# Designing a minibinder against a Geobacillus RNase A-like protein

The target is an RNase A-like domain-containing protein from Geobacillus stearothermophilus.

Target sequence: MAKHVAQTDNDLIKRANGKEKSDATSYTNKNTAISVIDKTIKQNAEDIANWLLNTDIDTKTLLYTSKESIGKGVYRGEKNVHRDIRQAVTVLKRDPSAKEGFIILTSFPVLKWRGK

Starting binder: SPARDARLARAAIGVIEDYARNPSQDPLDVLRRVGEYLEDIESLAVRAAVLSDLLSVILKFVGEGDPRYDDVMDRYEDLVAATVNNHNERVARQ

Backbone model:
Amino acid sequence: MAKHVAQTDNDLIKRANGKEKSDATSYTNKNTAISVIDKTIKQNAEDIANWLLNTDIDTKTLLYTSKESIGKGVYRGEKNVHRDIRQAVTVLKRDPSAKEGFIILTSFPVLKWRGK
Amino acid sequence: SPARDARLARAAIGVIEDYARNPSQDPLDVLRRVGEYLEDIESLAVRAAVLSDLLSVILKFVGEGDPRYDDVMDRYEDLVAATVNNHNERVARQ
Repeated sequence: MAKHVAQTDNDLIKRANGKEKSDATSYTNKNTAISVIDKTIKQNAEDIANWLLNTDIDTKTLLYTSKESIGKGVYRGEKNVHRDIRQAVTVLKRDPSAKEGFIILTSFPVLKWRGK
Repeated sequence: SPARDARLARAAIGVIEDYARNPSQDPLDVLRRVGEYLEDIESLAVRAAVLSDLLSVILKFVGEGDPRYDDVMDRYEDLVAATVNNHNERVARQ
């Protein structure tokens, strides 16, 4: 989670060009991340309830599209920072001890295009 | 087509189930192999369902205390990002 929140341009460029050569993204700040996660859960409330009540699957991967930019990112192997990212992924994990029955395992913005 | 997506999803689930039956396999290789099927699935909802099943099964054997856990999670996040990017590229071409 920390690597996906309030990261600098240079942080993202370094990650995108490191050994793993994976896309690197970050939510604008912590408030944006919290807002996106809350909206993702609200938007998918029925699907989440069904997942908890009618399945034994331990994790749930949710997709969210915002009408506004939620972060920035760098495609692997590139140095250009894309500042208008509007899609995010949030992964829930079943946790009977949590008030809602799950916790947030991870959440991060995703680049819409491969940018090439 | 929905029928092709269902066939690809069944194949991907087959890989996941094989891992569950023989968890000595490298979980990173399982992620890669499932990812290859995901690239050809048209429905984002079907991709998300496969991704949920994949992580759920891997985490039964590679929990937070496992020294492989962080690398598995990093690879899974990369897979999710790549799958979303691949889907967006296919939609743009249509």

All structures and binding outcomes here are computational predictions, and none has been measured in the lab.

1. What does A92->I do in the binder's fourth helix? Predicted affinity stays about the same. Neither alanine nor the bulkier isoleucine makes steady contact with the target, so the starting design remains the current lead.

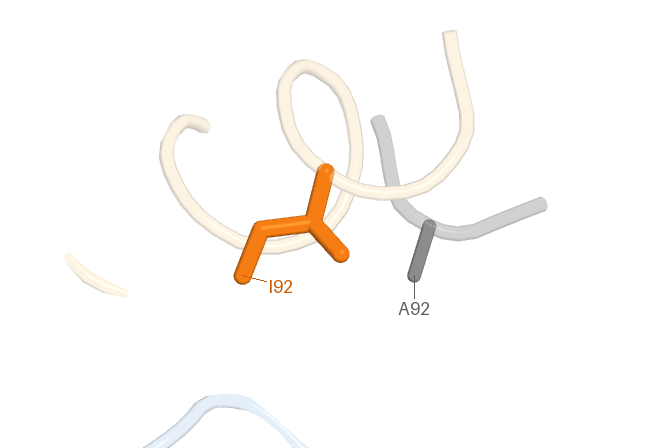
A92->I, with the old binder laid onto the new pose and no target residue near enough to draw; close-ups show old side chains in gray, new ones in orange and target residues in blue. Dashes in these pictures mark polar contacts in a single prediction; some don't hold up in repeat predictions, and the text doesn't count them.

2. How about R75->A with N88->D, both in helix 4? The mutant is roughly level in the prediction and is not kept. Alanine gives up a salt bridge to the target's E20, while aspartate preserves the hydrogen bond to its Q87. The bridge may be dispensable, unless the substitutions offset each other.

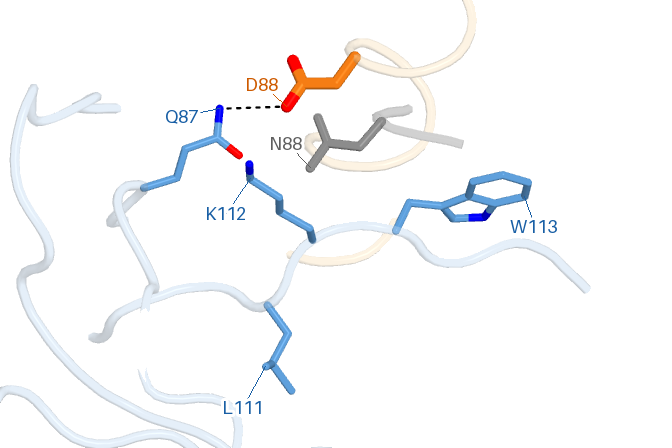
N88->D with the target's Q87, L111, K112 and W113.

3. What if S52->D in helix 3 is paired with E77->H in helix 4? This is expected to reduce affinity. In the lead, S52 hydrogen-bonds to the target strand at T59 and T61, and E77 to the target's H4 and T106. The mutant cannot be placed reliably on the target, so its contacts offer no way to apportion blame.

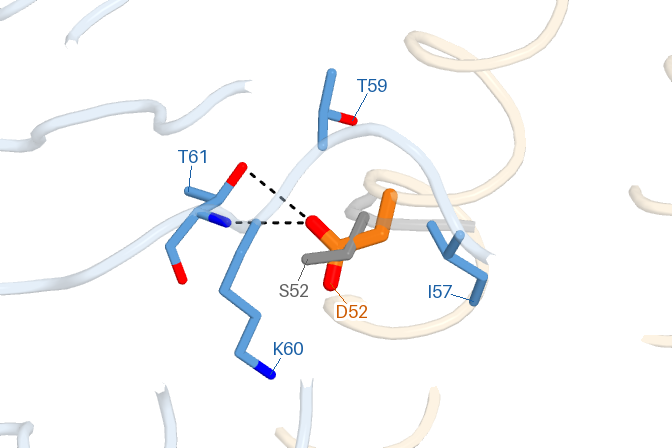
S52->D with the target's I57, T59, K60 and T61.

4. And S52->D with E89->Y, in helix 4? This mutant comes out far ahead in the prediction and becomes the current lead. D52 keeps serine's hydrogen bonds, adds another to the target's T61, and nestles against T59, K60 and T61. A carboxylate is a good partner for threonine's hydroxyl. Y89 makes no steady contact, whereas glutamate grazed the target's W113 and R114. Aspartate is therefore the likelier source of the gain, which also casts suspicion on histidine in the previous mutant.

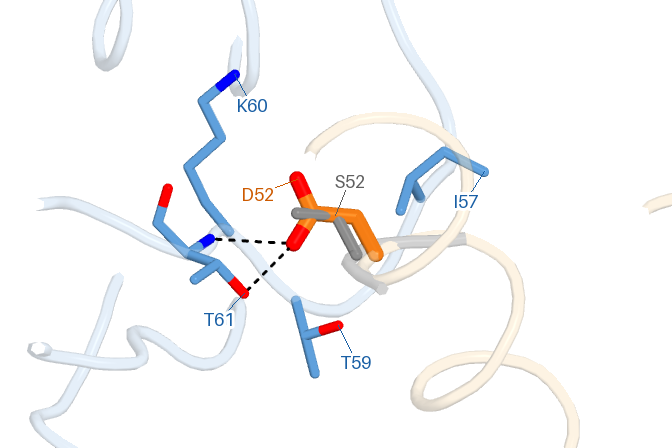
S52->D with the target's I57, T59, K60 and T61.

5. What happens with D78->Y in helix 4? It comes out behind in the prediction. Aspartate hydrogen-bonds to the target's S22 and forms a salt bridge with its R76, despite sitting near the like-charged D23. Tyrosine only brushes S22, suggesting that a compact acid suits these polar loops better than a ring.

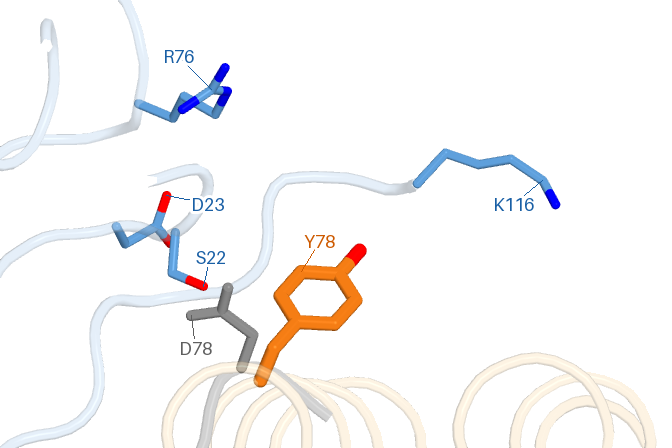
D78->Y with the target's S22, D23, R76 and K116.

6. How do Y69->F and E77->D fare together? These helix 4 substitutions are expected to reduce affinity sharply. Aspartate still rests on the target's F108 but loses the hydrogen bonds to H4 and T106, probably because it is too short to reach. Phenylalanine loses tyrosine's faint contact with the target's L105. Either change could contribute.

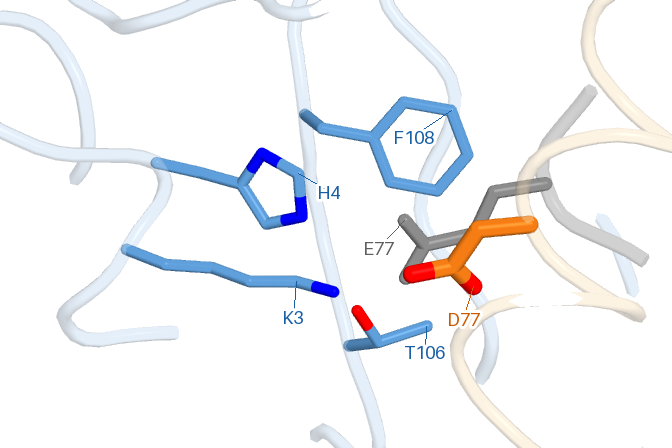
E77->D with the target's K3, H4, T106 and F108.

7. What about S56->D in helix 3 with N88->D? The pair falls far behind in the prediction. D56 keeps the hydrogen bond to the backbone of the target's D58, but brings a negative charge up against that acidic side chain. D88 loses its bond to the target's Q87. Since N88->D was tolerated in mutant 2, repulsion at position 56 is the stronger suspect, though it is not tested alone.

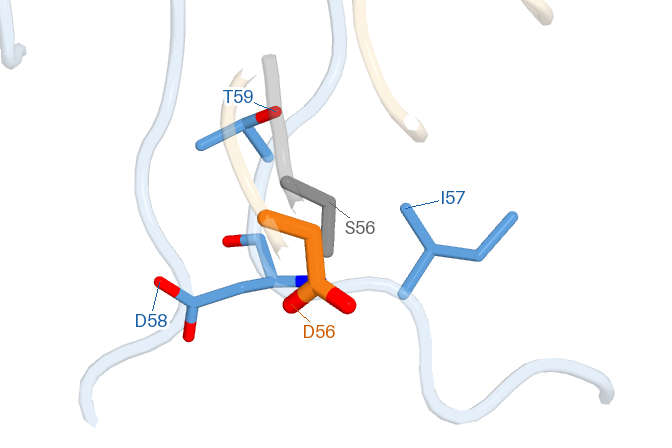
S56->D with the target's I57, D58 and T59.

8. What comes of L44->Y in helix 3 with V84->A in helix 4? Predicted affinity drops. Both original residues lie against the target's L63. Tyrosine merely skims the strand from T61 to L63, and alanine contacts the target's V110 instead. The binder's Y76 also loses its hydrogen bond to the target's T61. Poorer hydrophobic cover of L63 is a plausible cause.

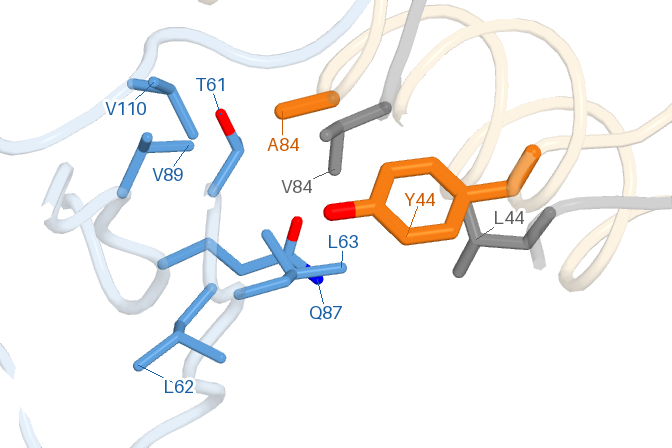
V84->A and L44->Y with the target's T61, L62, L63, Q87, V89 and V110.

9. What if D53->H in helix 3 accompanies the reversal Y89->E? This is expected to enhance affinity, and the mutant becomes the current lead, with D52 retained. The restored glutamate lies against the target's W113, while histidine, like aspartate before it, only grazes the target's I57. Elsewhere, the binder's V80 gains contact with the target's T61 and F108, and V84 with V110. The helix may sit more snugly, but neither substitution can take sole credit.

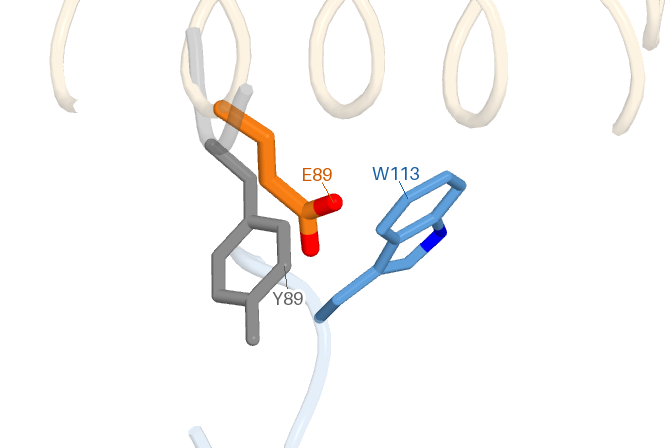
Y89->E with the target's W113.

10. How does E77->A do alongside N88->E? The mutant trails the current lead in the prediction. Alanine still touches the target's F108 but cannot hydrogen-bond to H4 or T106. E88 keeps the bond to the target's Q87 and adds packing there, so position 77 looks like the costlier change. The binder's D52 also trades its contacts with the target's T59 for a salt bridge to K60.

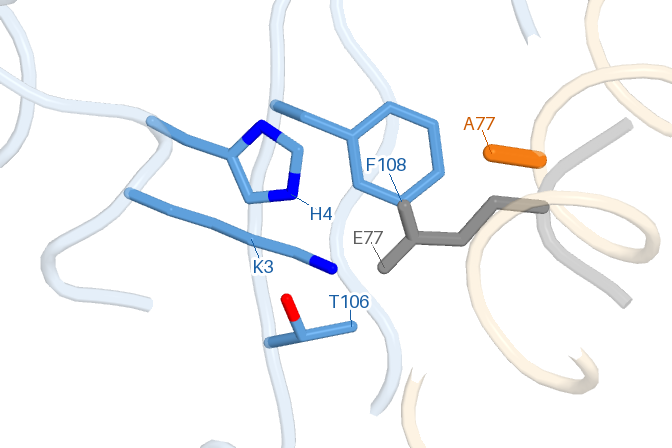
E77->A with the target's K3, H4, T106 and F108.

11. What does Y69->A do alone? It is expected to reduce affinity greatly. Tyrosine has only a glancing contact with the target's L105 and alanine has no steady one, which hardly explains so large a drop. The binder's V80 and N85 lose packing on the target's T61 and K112, respectively, so Y69 may help position helix 4. Y69->F could therefore have mattered in mutant 6 too.

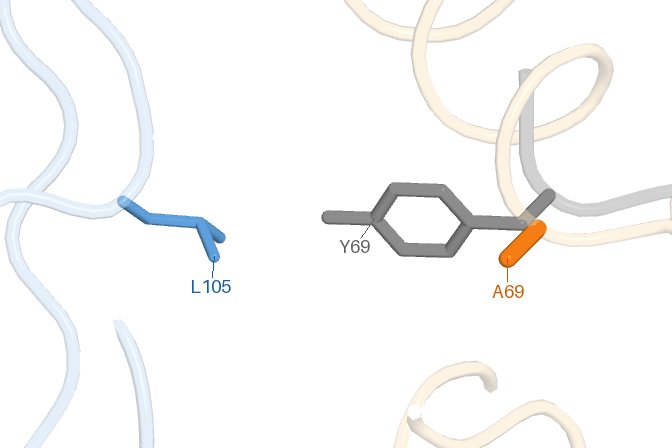
Y69->A with the target's L105.

12. What about N85->D, further along helix 4? This mutant lands far behind in the prediction. Asparagine hydrogen-bonds to the target's backbone at L111 and W113. Aspartate keeps the W113 bond and the packing on K112 and W113, but loses the L111 bond. The likely reason is that an amide can donate a hydrogen to a backbone carbonyl, which a carboxylate cannot.

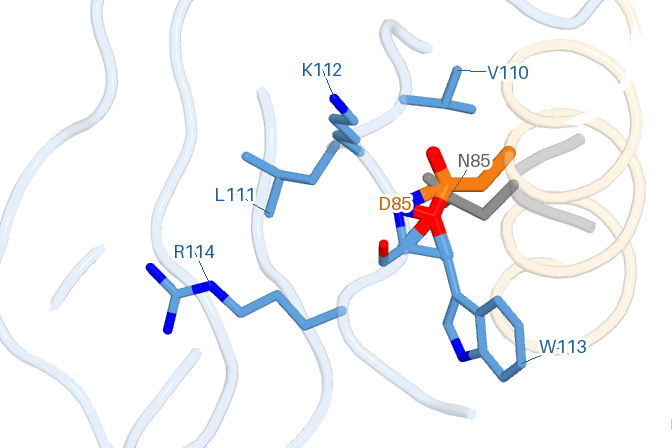
N85->D with the target's V110, L111, K112, W113 and R114.

13. How does the binder respond to K60->H in its third helix plus E89->Q? Its predicted affinity declines. Neither residue at binder position 60 steadily contacts the target, while glutamine sits more loosely against the target's W113 than glutamate does. That may account for the decline, although an indirect effect of losing lysine remains possible.

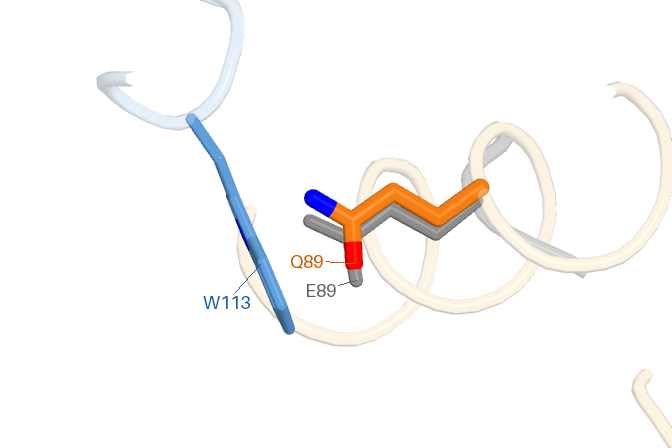
E89->Q with the target's W113.

14. What does E77->A do by itself? It is expected to reduce affinity. The hydrogen bonds to the target's H4 and T106 disappear again, and the binder's D52 again shifts from the target's T59 toward K60. This substitution can thus produce a loss without N88->E, supporting the idea that glutamate's polar tip helps anchor the binder.

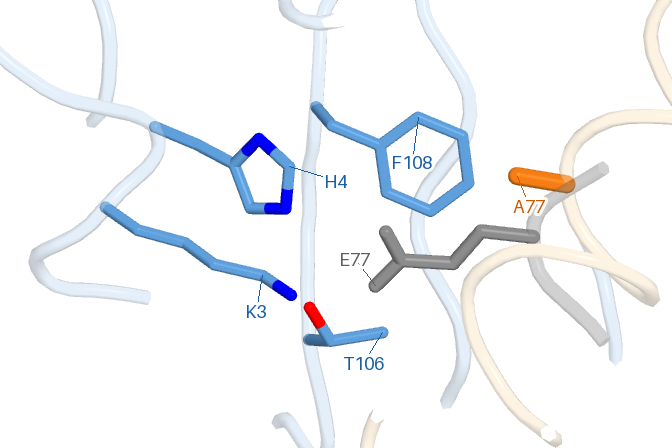
E77->A with the target's K3, H4, T106 and F108.

15. And A82->Y in helix 4? It comes out behind in the prediction. Tyrosine packs against the target's W113, which alanine hardly reaches, and a few contacts appear elsewhere. However, the binder's V80 loses the target's T61 and F108, and V84 loses V110. The ring may gain its local contact by nudging the helix out of place.

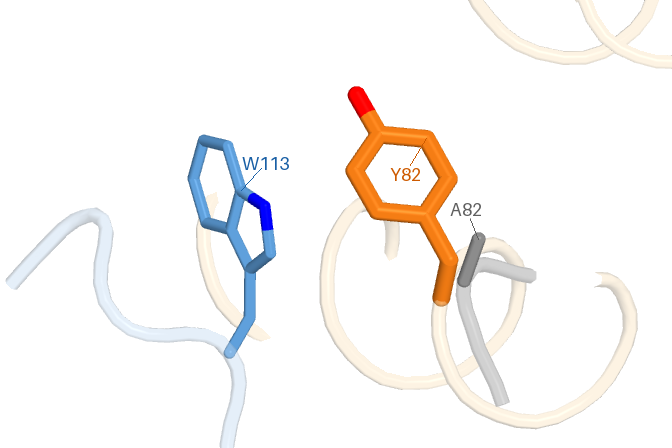
A82->Y with the target's W113.

16. What follows from D78->E with E89->I? A large loss of affinity is predicted. The longer E78 touches the target's S22 without hydrogen-bonding to it, and the binder's R75 loses its own bond to S22. Isoleucine gives up the contact with the target's W113. Both changes may hurt, and the first suggests that charge alone is not enough at position 78.

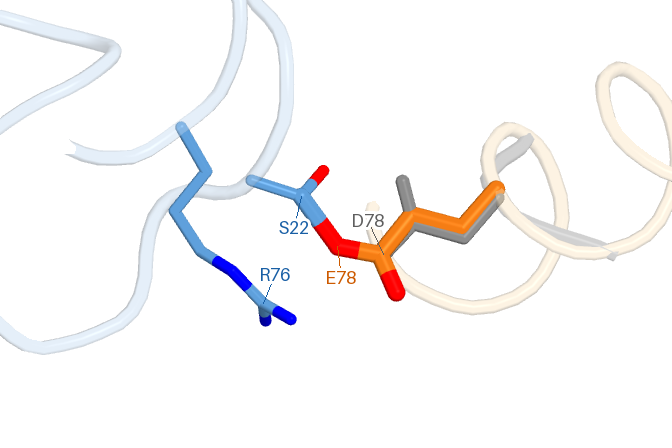
D78->E with the target's S22 and R76.

17. What does A48->F do in helix 3? It is expected to enhance affinity, and the mutant becomes the current lead. Alanine makes no steady contact, whereas phenylalanine lies across the target's T61, L62 and L63. The ring probably buries exposed hydrophobic surface on this strand, outweighing the loss of other contacts, including the hydrogen bond from the binder's Y76 to the target's T61.

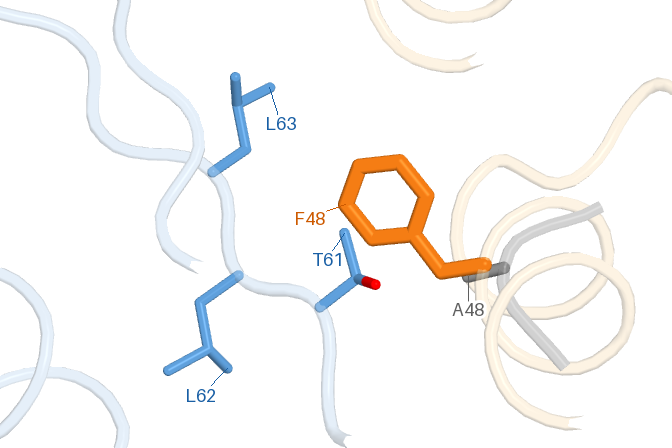
A48->F with the target's T61, L62 and L63.

The best design overall carries A48->F, S52->D and D53->H, with position 89 back to glutamate. It comes out far ahead of the start in the prediction, and its interface is modelled with confidence.

Final binder: SPARDARLARAAIGVIEDYARNPSQDPLDVLRRVGEYLEDIESLAVRFAVLDHLLSVILKFVGEGDPRYDDVMDRYEDLVAATVNNHNERVARQ

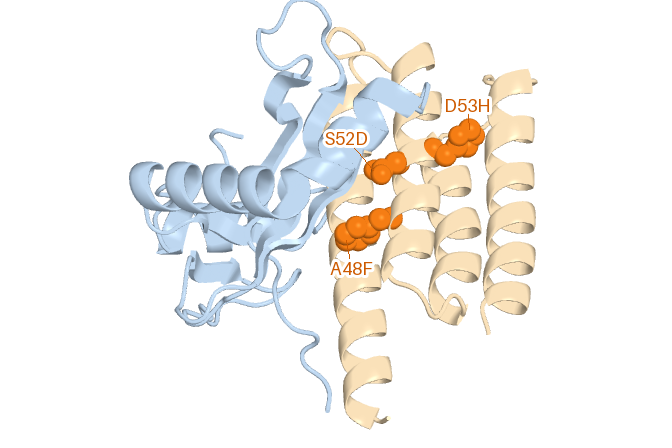
The final complex, with the target in pale blue, the binder in pale orange and side chains that differ from the start as orange spheres.

So what does this target want? Along its strand from T59 to L63, the predictions favor an aromatic ring at binder position 48 and, probably, aspartate at 52 for hydrogen bonding. The binder's L44, V80 and V84 are worth keeping hydrophobic, with the valines covering the target's V89, F108 and L63. Beside the target's acidic D58, neutral S56 looks safer than another acid.

On binder helix 4, the predictions favor precise polar matches: glutamate at 77 to reach the target's H4 and T106, aspartate at 78 for its S22 and R76, and asparagine at 85 for the backbone of L111 and W113. Glutamate at 89, against the target's W113, also appears useful, though it was never changed alone. Keep the binder's Y69 despite its slight contact, and avoid shortening E77, turning N85 into an acid, or placing tyrosine at 78 or 82.